# Designing a minibinder against a DUF4186 family protein

The target is a DUF4186 family protein from an unclassified Methylobacterium.

Target sequence: MRHEKIREHYWSKPFDEKAAALVRKKGVDRVLSGISSRVASSIGKKANGFDGRQTKLEGNVIFYAQHATATCCRKCLSYWHDIPADRDLNPKESKYCEDLIVAYLRERLPSIESEKS

Starting binder: NNMSEEEFERLFEELRAELEELFKERARKGLPELELVERAIEILERYAAEFAKYGLKVSANNLYMAFHDAMFEYDDNAEKILEEVYKVLKARQ

Backbone model:
């Protein structure tokens, strides 16, 4: 995946205990099914002129995925993915971001399941 | 901002009522999560603008993310989700 070089350390960074525990509690299928709503709520709307909280660094494996793929904020989408920040994501762009997050999680989530046993 | 405590609590209770009705509709109709979240985003965007009329400025994205983070953690527990949204708004008062 070409974008794997963007935030390379996030592809090997250990998940914090809250993030790992949440995957064990919710299950992988629930985590994956939440990706579309995460994209909608975190990066779906155009950038606002009032800066607020960025995607958190820890606590949920989806946050790690977003940082690793530079889908964590509209500034990152603009810089790394050439997605304009001055309009909402269209469905094709939303799908693109979702696919990046899915690819990260499919690669990393088996390691969490292995560790819990 | 100069928003009084009474004005803040009244406006937040209006937001609470709209979001609680959305969760009731989710329970009744089995709304998919994405539809729930998209409708919540529309409500939160509107209320971010309403709070701004009183001089309370909040990032609408911070409200969206607080809503979704709480929903993912607490499922459809509207009370806990609204508590997290309240905290984001209150921090800006």
């Amino acid at each position: 995946m070409r974008h794997e070089k963007i935030r390379e350390h996030y592809w090997s960074k250990p998940f914090d205990e809250k993030a790992a525990a949440l995957v064990r509690k919710k299950g992988v299928d629930r985590v994956l099914s939440g990706i579309s709503s995460r994209v909608a709520s975190s990066i779906g709307k155009k950038a606002n002129g009032f800066d607020g909280r960025q995607t958190k660094l820890e606590g949920n494996v989806i946050f790690y995925a977003q940082h690793a793929t530079a889908t964590c904020c509209r500034k990152c989408l603009s810089y790394w993915h050439d997605i304009p920040a001055d309009r909402d994501l269209n469905p094709k762009e939303s799908k693109y971001c979702e696919d990046l997050i899915v690819a990260y999680l499919r690669e990393r989530l088996p390691s969490i399941e292995s560790e819990k046993s | 901002n100069n928003m009084s405590e009474e004005e803040f609590e009244r406006l937040f209770e209006e937001l609470r009522a709209e979001l609680e009705e959305l969760f009731k509709e989710r329970a009744r109709k089995g709304l998919p999560e994405l539809e729930l979240v998209e409708r919540a985003i529309e409500i939160l965007e509107r209320y971010a603008a309403e709070f701004a009329k009183y001089g309370l400025k909040v990032s609408a994205n911070n409200l969206y993310m607080a809503f979704h983070d709480a929903m993912f953690e607490y499922d459809d527990n509207a009370e806990k989700i609204l508590e997290e949204v309240y905290k984001v708004l209150k921090a800006r008062q």

All structures and binding effects described here are predicted by computation, not measured in a laboratory.

## S59A+Y64K+F72A

In the binder, S59 rests against target F50, Y64 against target S41 and K45, and F72 against target L22, K26, R30 and V31. What happens when all three change?

Result: Predicted affinity falls sharply. A59 still meets F50, but K64 hardly reaches its neighbours, and A72 keeps only a backbone hydrogen bond to K26. Losing the F72 ring probably costs much, though this mutant cannot separate the substitutions.

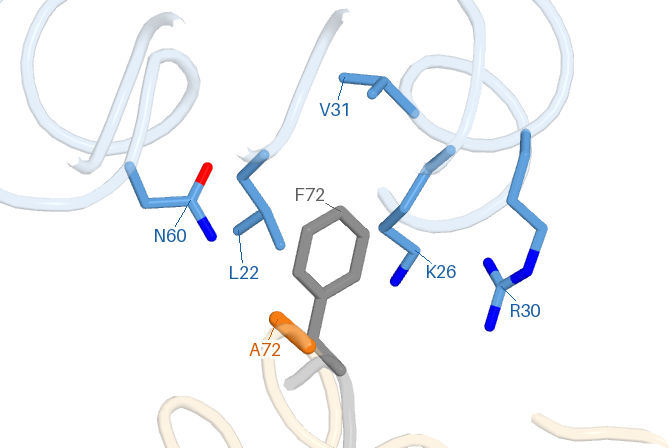
F72A beside target L22, K26, R30, V31 and N60, with the old side chain gray, the new one orange and target residues blue. Here and below, any dashes link polar atoms that lie close in one sampled model; the text follows the consensus of the predictions, so the two can differ.

## M65R

Binder M65, in helix 3, lies against target S42. How does a long, positive side chain fare here?

Result: Predicted affinity drops. R65 hydrogen-bonds to the backbone of target R53 but leaves S42. One polar bond may not repay the lost packing.

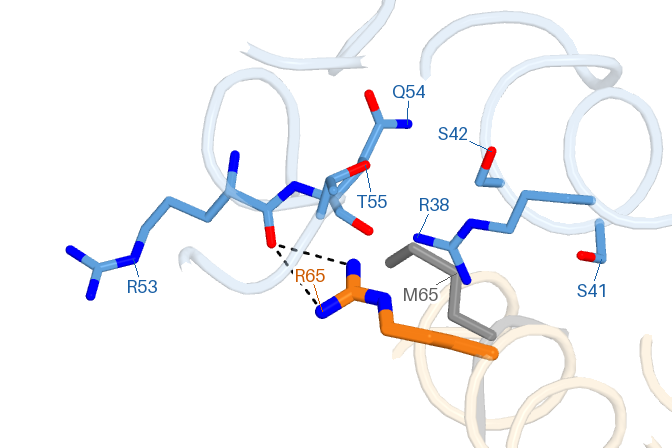
M65R with target R38, S41, S42, R53, Q54 and T55.

## K57Q

Binder K57 sits in a loop and has no lasting contact with the target. Does its charge matter?

Result: Predicted affinity is essentially unchanged, and K57 stays. Glutamine makes no steady contact either, which likely explains the indifference.

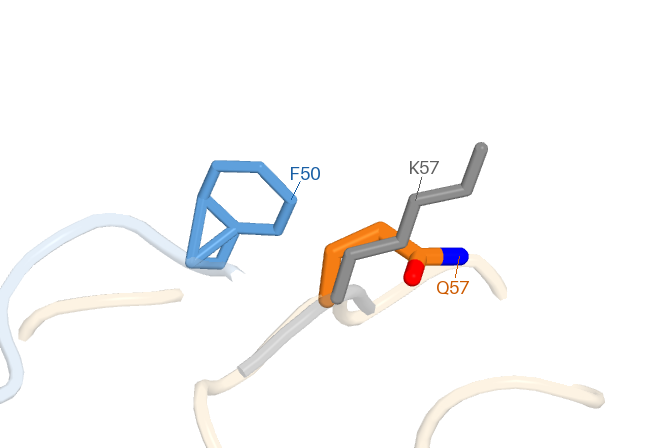
K57Q with target F50.

## N62E

Binder N62, early in helix 3, touches target G52. What does a longer, acidic side chain do?

Result: Predicted affinity rises, and this mutant becomes the parent sequence, the best design so far and the basis for further substitutions. E62 lies against target F50, as binder N61 and M65 now do too. Covering this aromatic loop residue more fully probably outweighs the contacts lost with target K45 and K26.

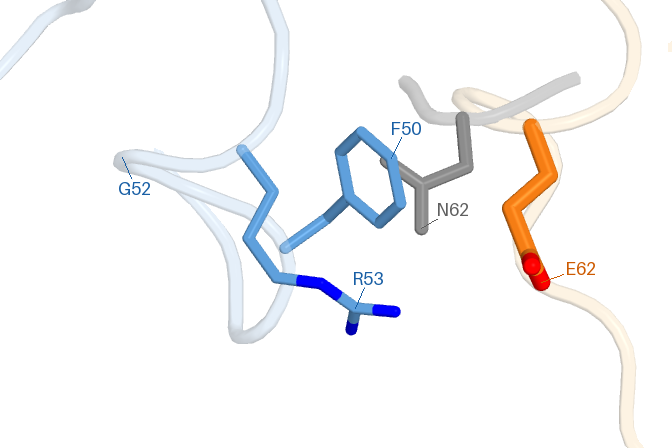
N62E with target F50, G52 and R53.

## Y64A

Binder Y64, in helix 3, now leans on target S41. Can a methyl group stand in for its ring?

Result: Predicted affinity declines, so the parent sequence keeps Y64. Alanine only grazes S41, suggesting that it is too short to maintain the contact in this setting.

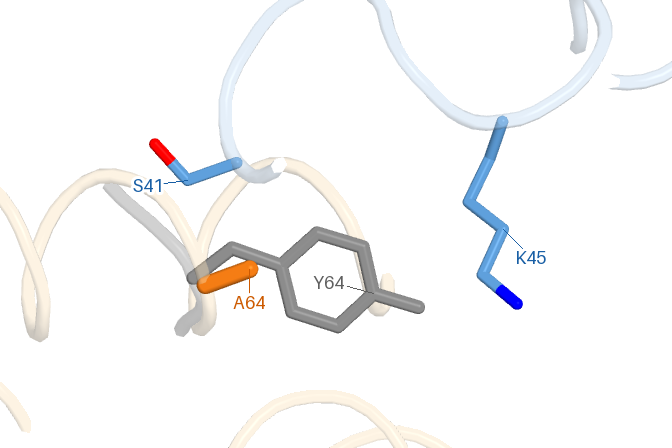
Y64A with target S41 and K45.

## L34H+M65W+E73D

Binder L34 touches target S36, M65 lies on target F50 and Q54, and E73 has a backbone hydrogen bond with target K26. Can the interface take two new rings and a shorter acid?

Result: There is a large fall in predicted affinity. The mutant has no reliably modelled binding position, so contacts cannot tell us why. Crowding by tryptophan is one possibility.

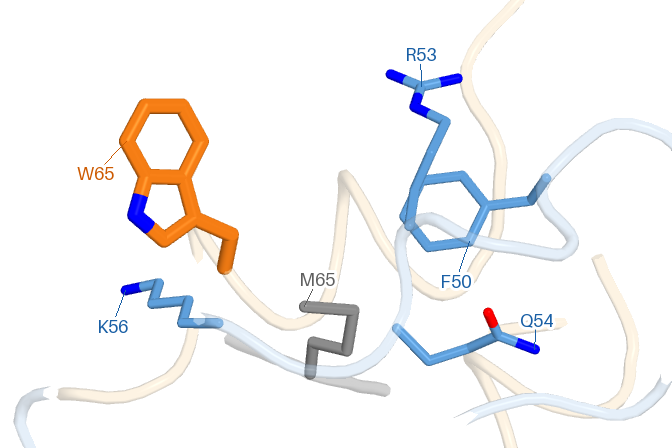
M65W, overlaid on the parent sequence's pose, with target F50, R53, Q54 and K56.

## E33R+E62L+F72S

Binder E33 forms a salt bridge with target R30 and a hydrogen bond with target S37. E62 touches target F50, and F72 nestles among target L22, R30, V31 and N60. What follows from changing the chemistry at all three sites?

Result: Predicted affinity plunges, and the binder's placement becomes uncertain. Positive charge facing R30 and the loss of the F72 ring are plausible causes, but neither is isolated here.

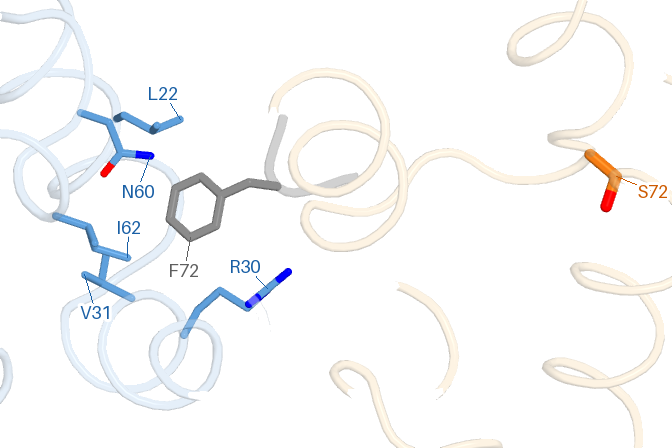
F72S, overlaid on the parent sequence's pose, with target L22, R30, V31, N60 and I62.

## M65R with E62 present

Binder M65 now contacts target F50 and Q54, where originally it met S42. Does arginine suit these surroundings?

Result: Predicted affinity falls steeply. R65 again bonds to the backbone of target R53, giving up F50 and Q54. Methionine's flexible, nonpolar chain seems the better cover for that surface.

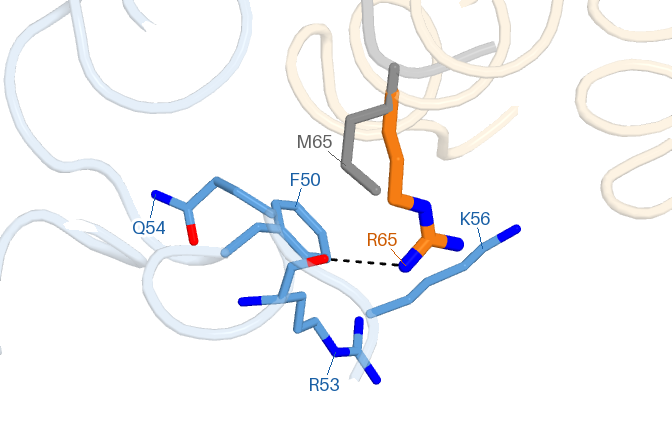
M65R with target F50, R53, Q54 and K56.

## M3I+E13D+H68N

Binder M3 and E13 make no steady target contact. H68, in helix 3, lies against target S37, R38 and S41, hydrogen-bonding to S37 and the R38 backbone. How does this combination fare?

Result: Predicted affinity goes up, and all three substitutions enter the parent sequence. N68 touches S37 and S41 and hydrogen-bonds to S41, while I3 and D13 stay out of contact. A compact amide may suit these serines, although the gain belongs to the trio.

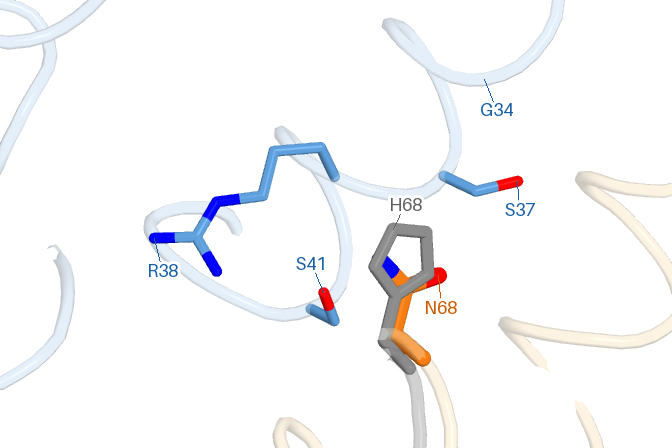
H68N with target G34, S37, R38 and S41.

## M65R with E62 and N68 present

Binder M65 still rests on target F50 and Q54. Does having N68 one helical turn away alter the response to arginine?

Result: Predicted affinity decreases. R65 reaches target K56 and the R53 backbone, and binder D69 gains a salt bridge with K56. These apparently fail to replace methionine's packing, perhaps partly because arginine brings positive charge to a basic loop.

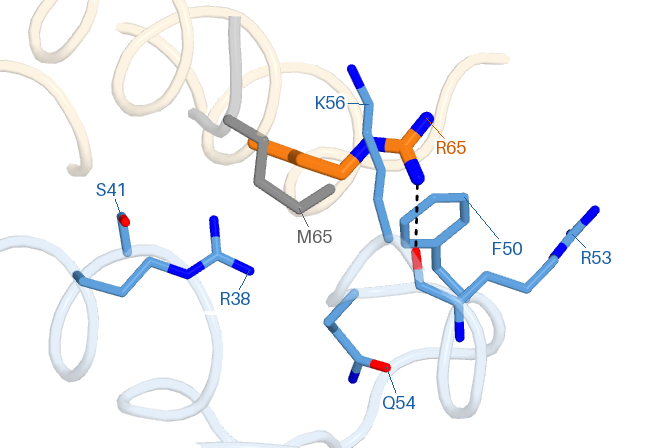
M65R with target R38, S41, F50, R53, Q54 and K56.

## V85I

Binder V85, in helix 4, has no regular contact with the target. Does an extra carbon there matter?

Result: Predicted affinity holds about level, and V85 is retained. I85 also stays clear of the target. Some contacts elsewhere come and go, with no evident net effect.

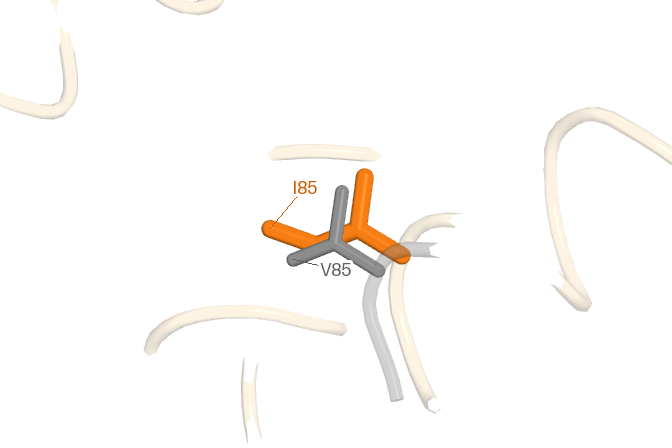
V85I, with no target residue near enough to draw.

## V37L

Binder V37, in helix 2, sits against target S37. What does a larger hydrophobic side chain do?

Result: Predicted affinity drops heavily. The binder shifts, L37 scarcely meets the serine, and binder E33 and L34 lose contacts with target S37 and S36. Leucine probably does not fit where the helices approach closely.

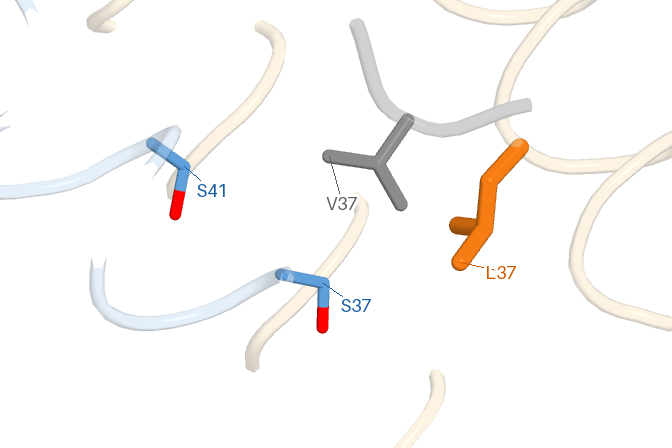
V37L with target S37 and S41.

## E33H

Binder E33, in helix 2, pairs with target R30 and both touches and hydrogen-bonds to target S37. Can histidine do this job?

Result: The loss in predicted affinity is large. H33 keeps the hydrogen bond but loses the salt bridge and the packing. This points to the negative charge facing R30 as an important feature.

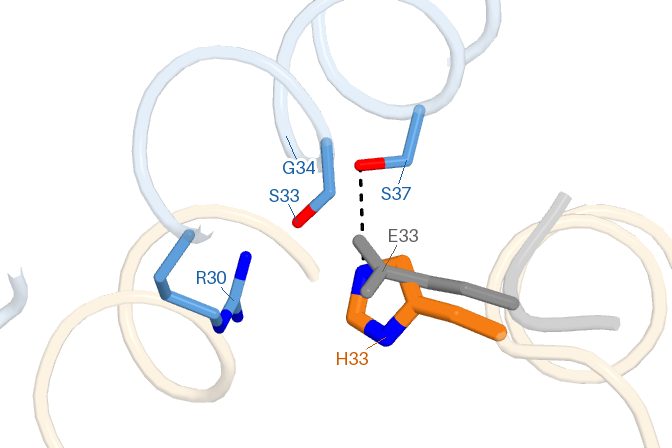
E33H with target R30, S33, G34 and S37.

## E73R

Binder E73, late in helix 3, has a backbone hydrogen bond with target K26. Does its side-chain charge count?

Result: Predicted affinity falls. The hydrogen bond survives, but R73 comes close to target K18, and repulsion between the positive charges is the likely cost.

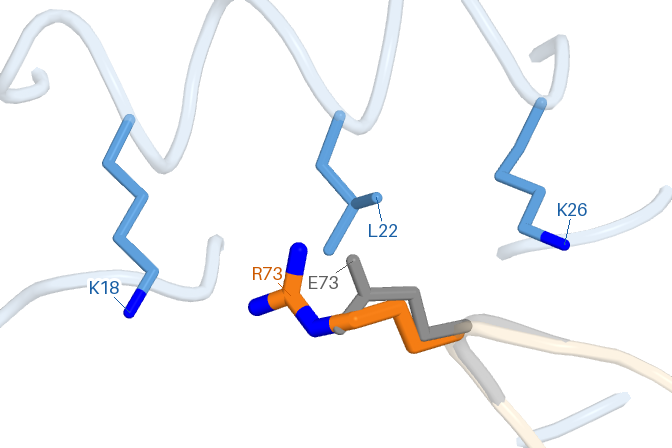
E73R with target K18, L22 and K26.

## L34M+N61K+E62R

Binder L34 touches target S36. N61 and E62 both lie on target F50, and N61 hydrogen-bonds to target N48. What do methionine and two basic residues bring?

Result: Predicted affinity is lower. M34 adds contacts with target S37 and A40, and R62 keeps F50. K61 leaves F50 for target K45, K46 and N48 and a salt bridge with target D51. Meanwhile binder I41 loses target A40 and S41, and F72 loses target L22. The new contacts may come at the expense of more useful ones, but no single substitution can be blamed.

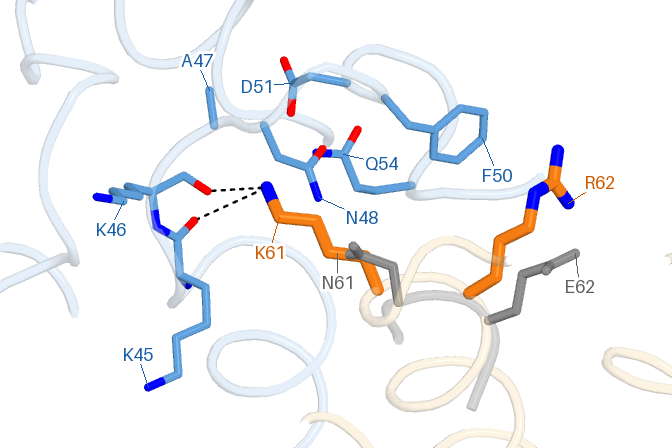
N61K+E62R with target K45, K46, A47, N48, F50, D51 and Q54.

## Y64A with N68 present

Binder Y64 still leans on target S41, but the parent sequence has acquired M3I+E13D+H68N since alanine was last tried. What does removing the ring do now?

Result: Predicted affinity rises, and A64 joins the parent sequence. This time alanine sits against S41. Binder N61 trades its hydrogen bond with target N48 for bonds to the backbone of target S41 and S42, and binder E45 gains a salt bridge with target K45, though binder D75 loses one with target R30. Perhaps the smaller N68 lets helix 3 settle close enough for alanine to reach.

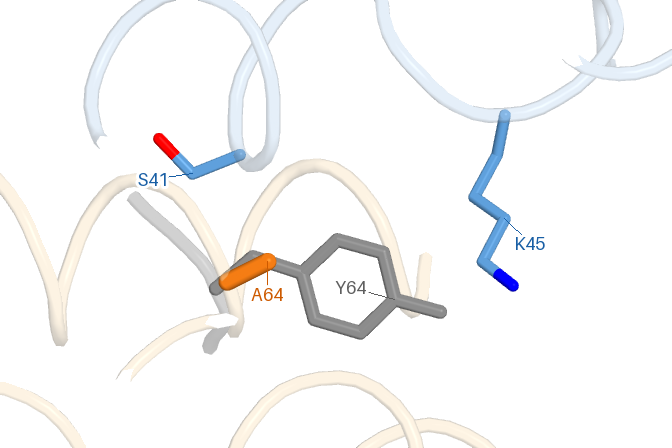
Y64A with target S41 and K45.

## E33P+E62S+E73R

Binder E33 engages target R30 and S37, E62 touches target F50, and E73 has its backbone bond with target K26. What happens without these three acids?

Result: Predicted affinity falls a long way. Neither P33 nor S62 holds a steady contact. R73 gains contacts with target K18, L22 and G59, but again puts like charges together at K18. The earlier single substitutions make positions 33 and 73 both suspects, and proline may also disturb helix 2.

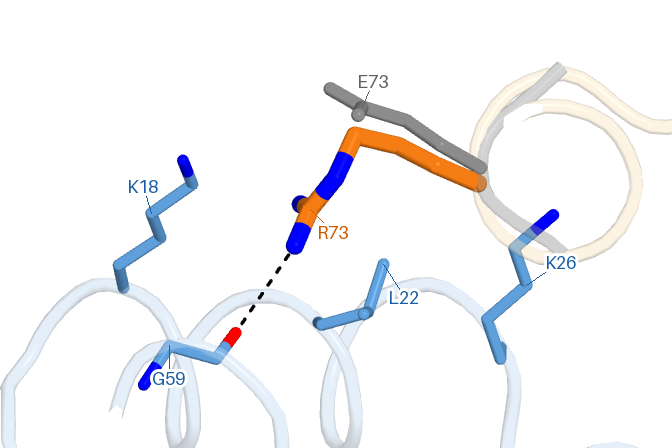
E73R with target K18, L22, K26 and G59.

## E45Q

Binder E45, in helix 2, lies against target K45 and forms a salt bridge with it. Will a neutral amide of similar size serve?

Result: Predicted affinity goes down. Q45 barely brushes the lysine, so charge is probably what holds the pair together.

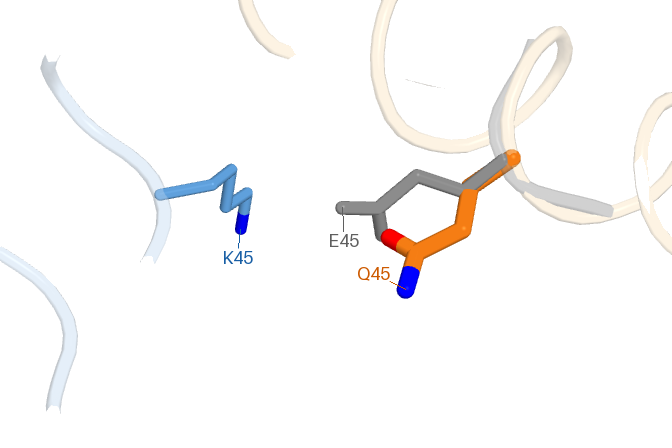
E45Q with target K45.

## What this target wants from a binder

The best design carries M3I+E13D+N62E+Y64A+H68N. Its predicted affinity is far above that of the starting binder, and its interface is modelled with confidence.

Final binder: NNISEEEFERLFDELRAELEELFKERARKGLPELELVERAIEILERYAAEFAKYGLKVSANELAMAFNDAMFEYDDNAEKILEEVYKVLKARQ

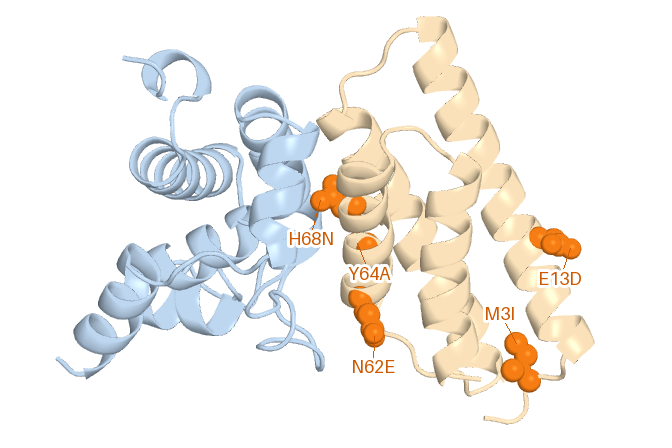
The whole final complex, with the target pale blue, the binder pale orange and side chains that differ from the start as orange spheres.

The predictions favor acids facing the target's basic residues. Binder E33 pairs with target R30, and binder E45 with target K45, and replacing either lowers predicted affinity. Binder E42, D69 and D75 also form salt bridges, with target K45, R38 and K26 respectively, though none was varied.

They also favor covering the target's nonpolar patches. Binder M65 and E62 gather on target F50 with S59 and N61. Binder F72 lies against target L22, K26, V31 and N60, and appears worth keeping, although it was only changed alongside other residues.

Against target S37 and S41, the predictions favor compact side chains: valine at binder position 37 and asparagine at 68, the latter tested only in a group. Alanine at 64 is favored only with M3I+E13D+H68N in place. The changes to avoid are leucine at binder position 37, arginine at 65 or 73, and loss of the negative charge at 33 or 45.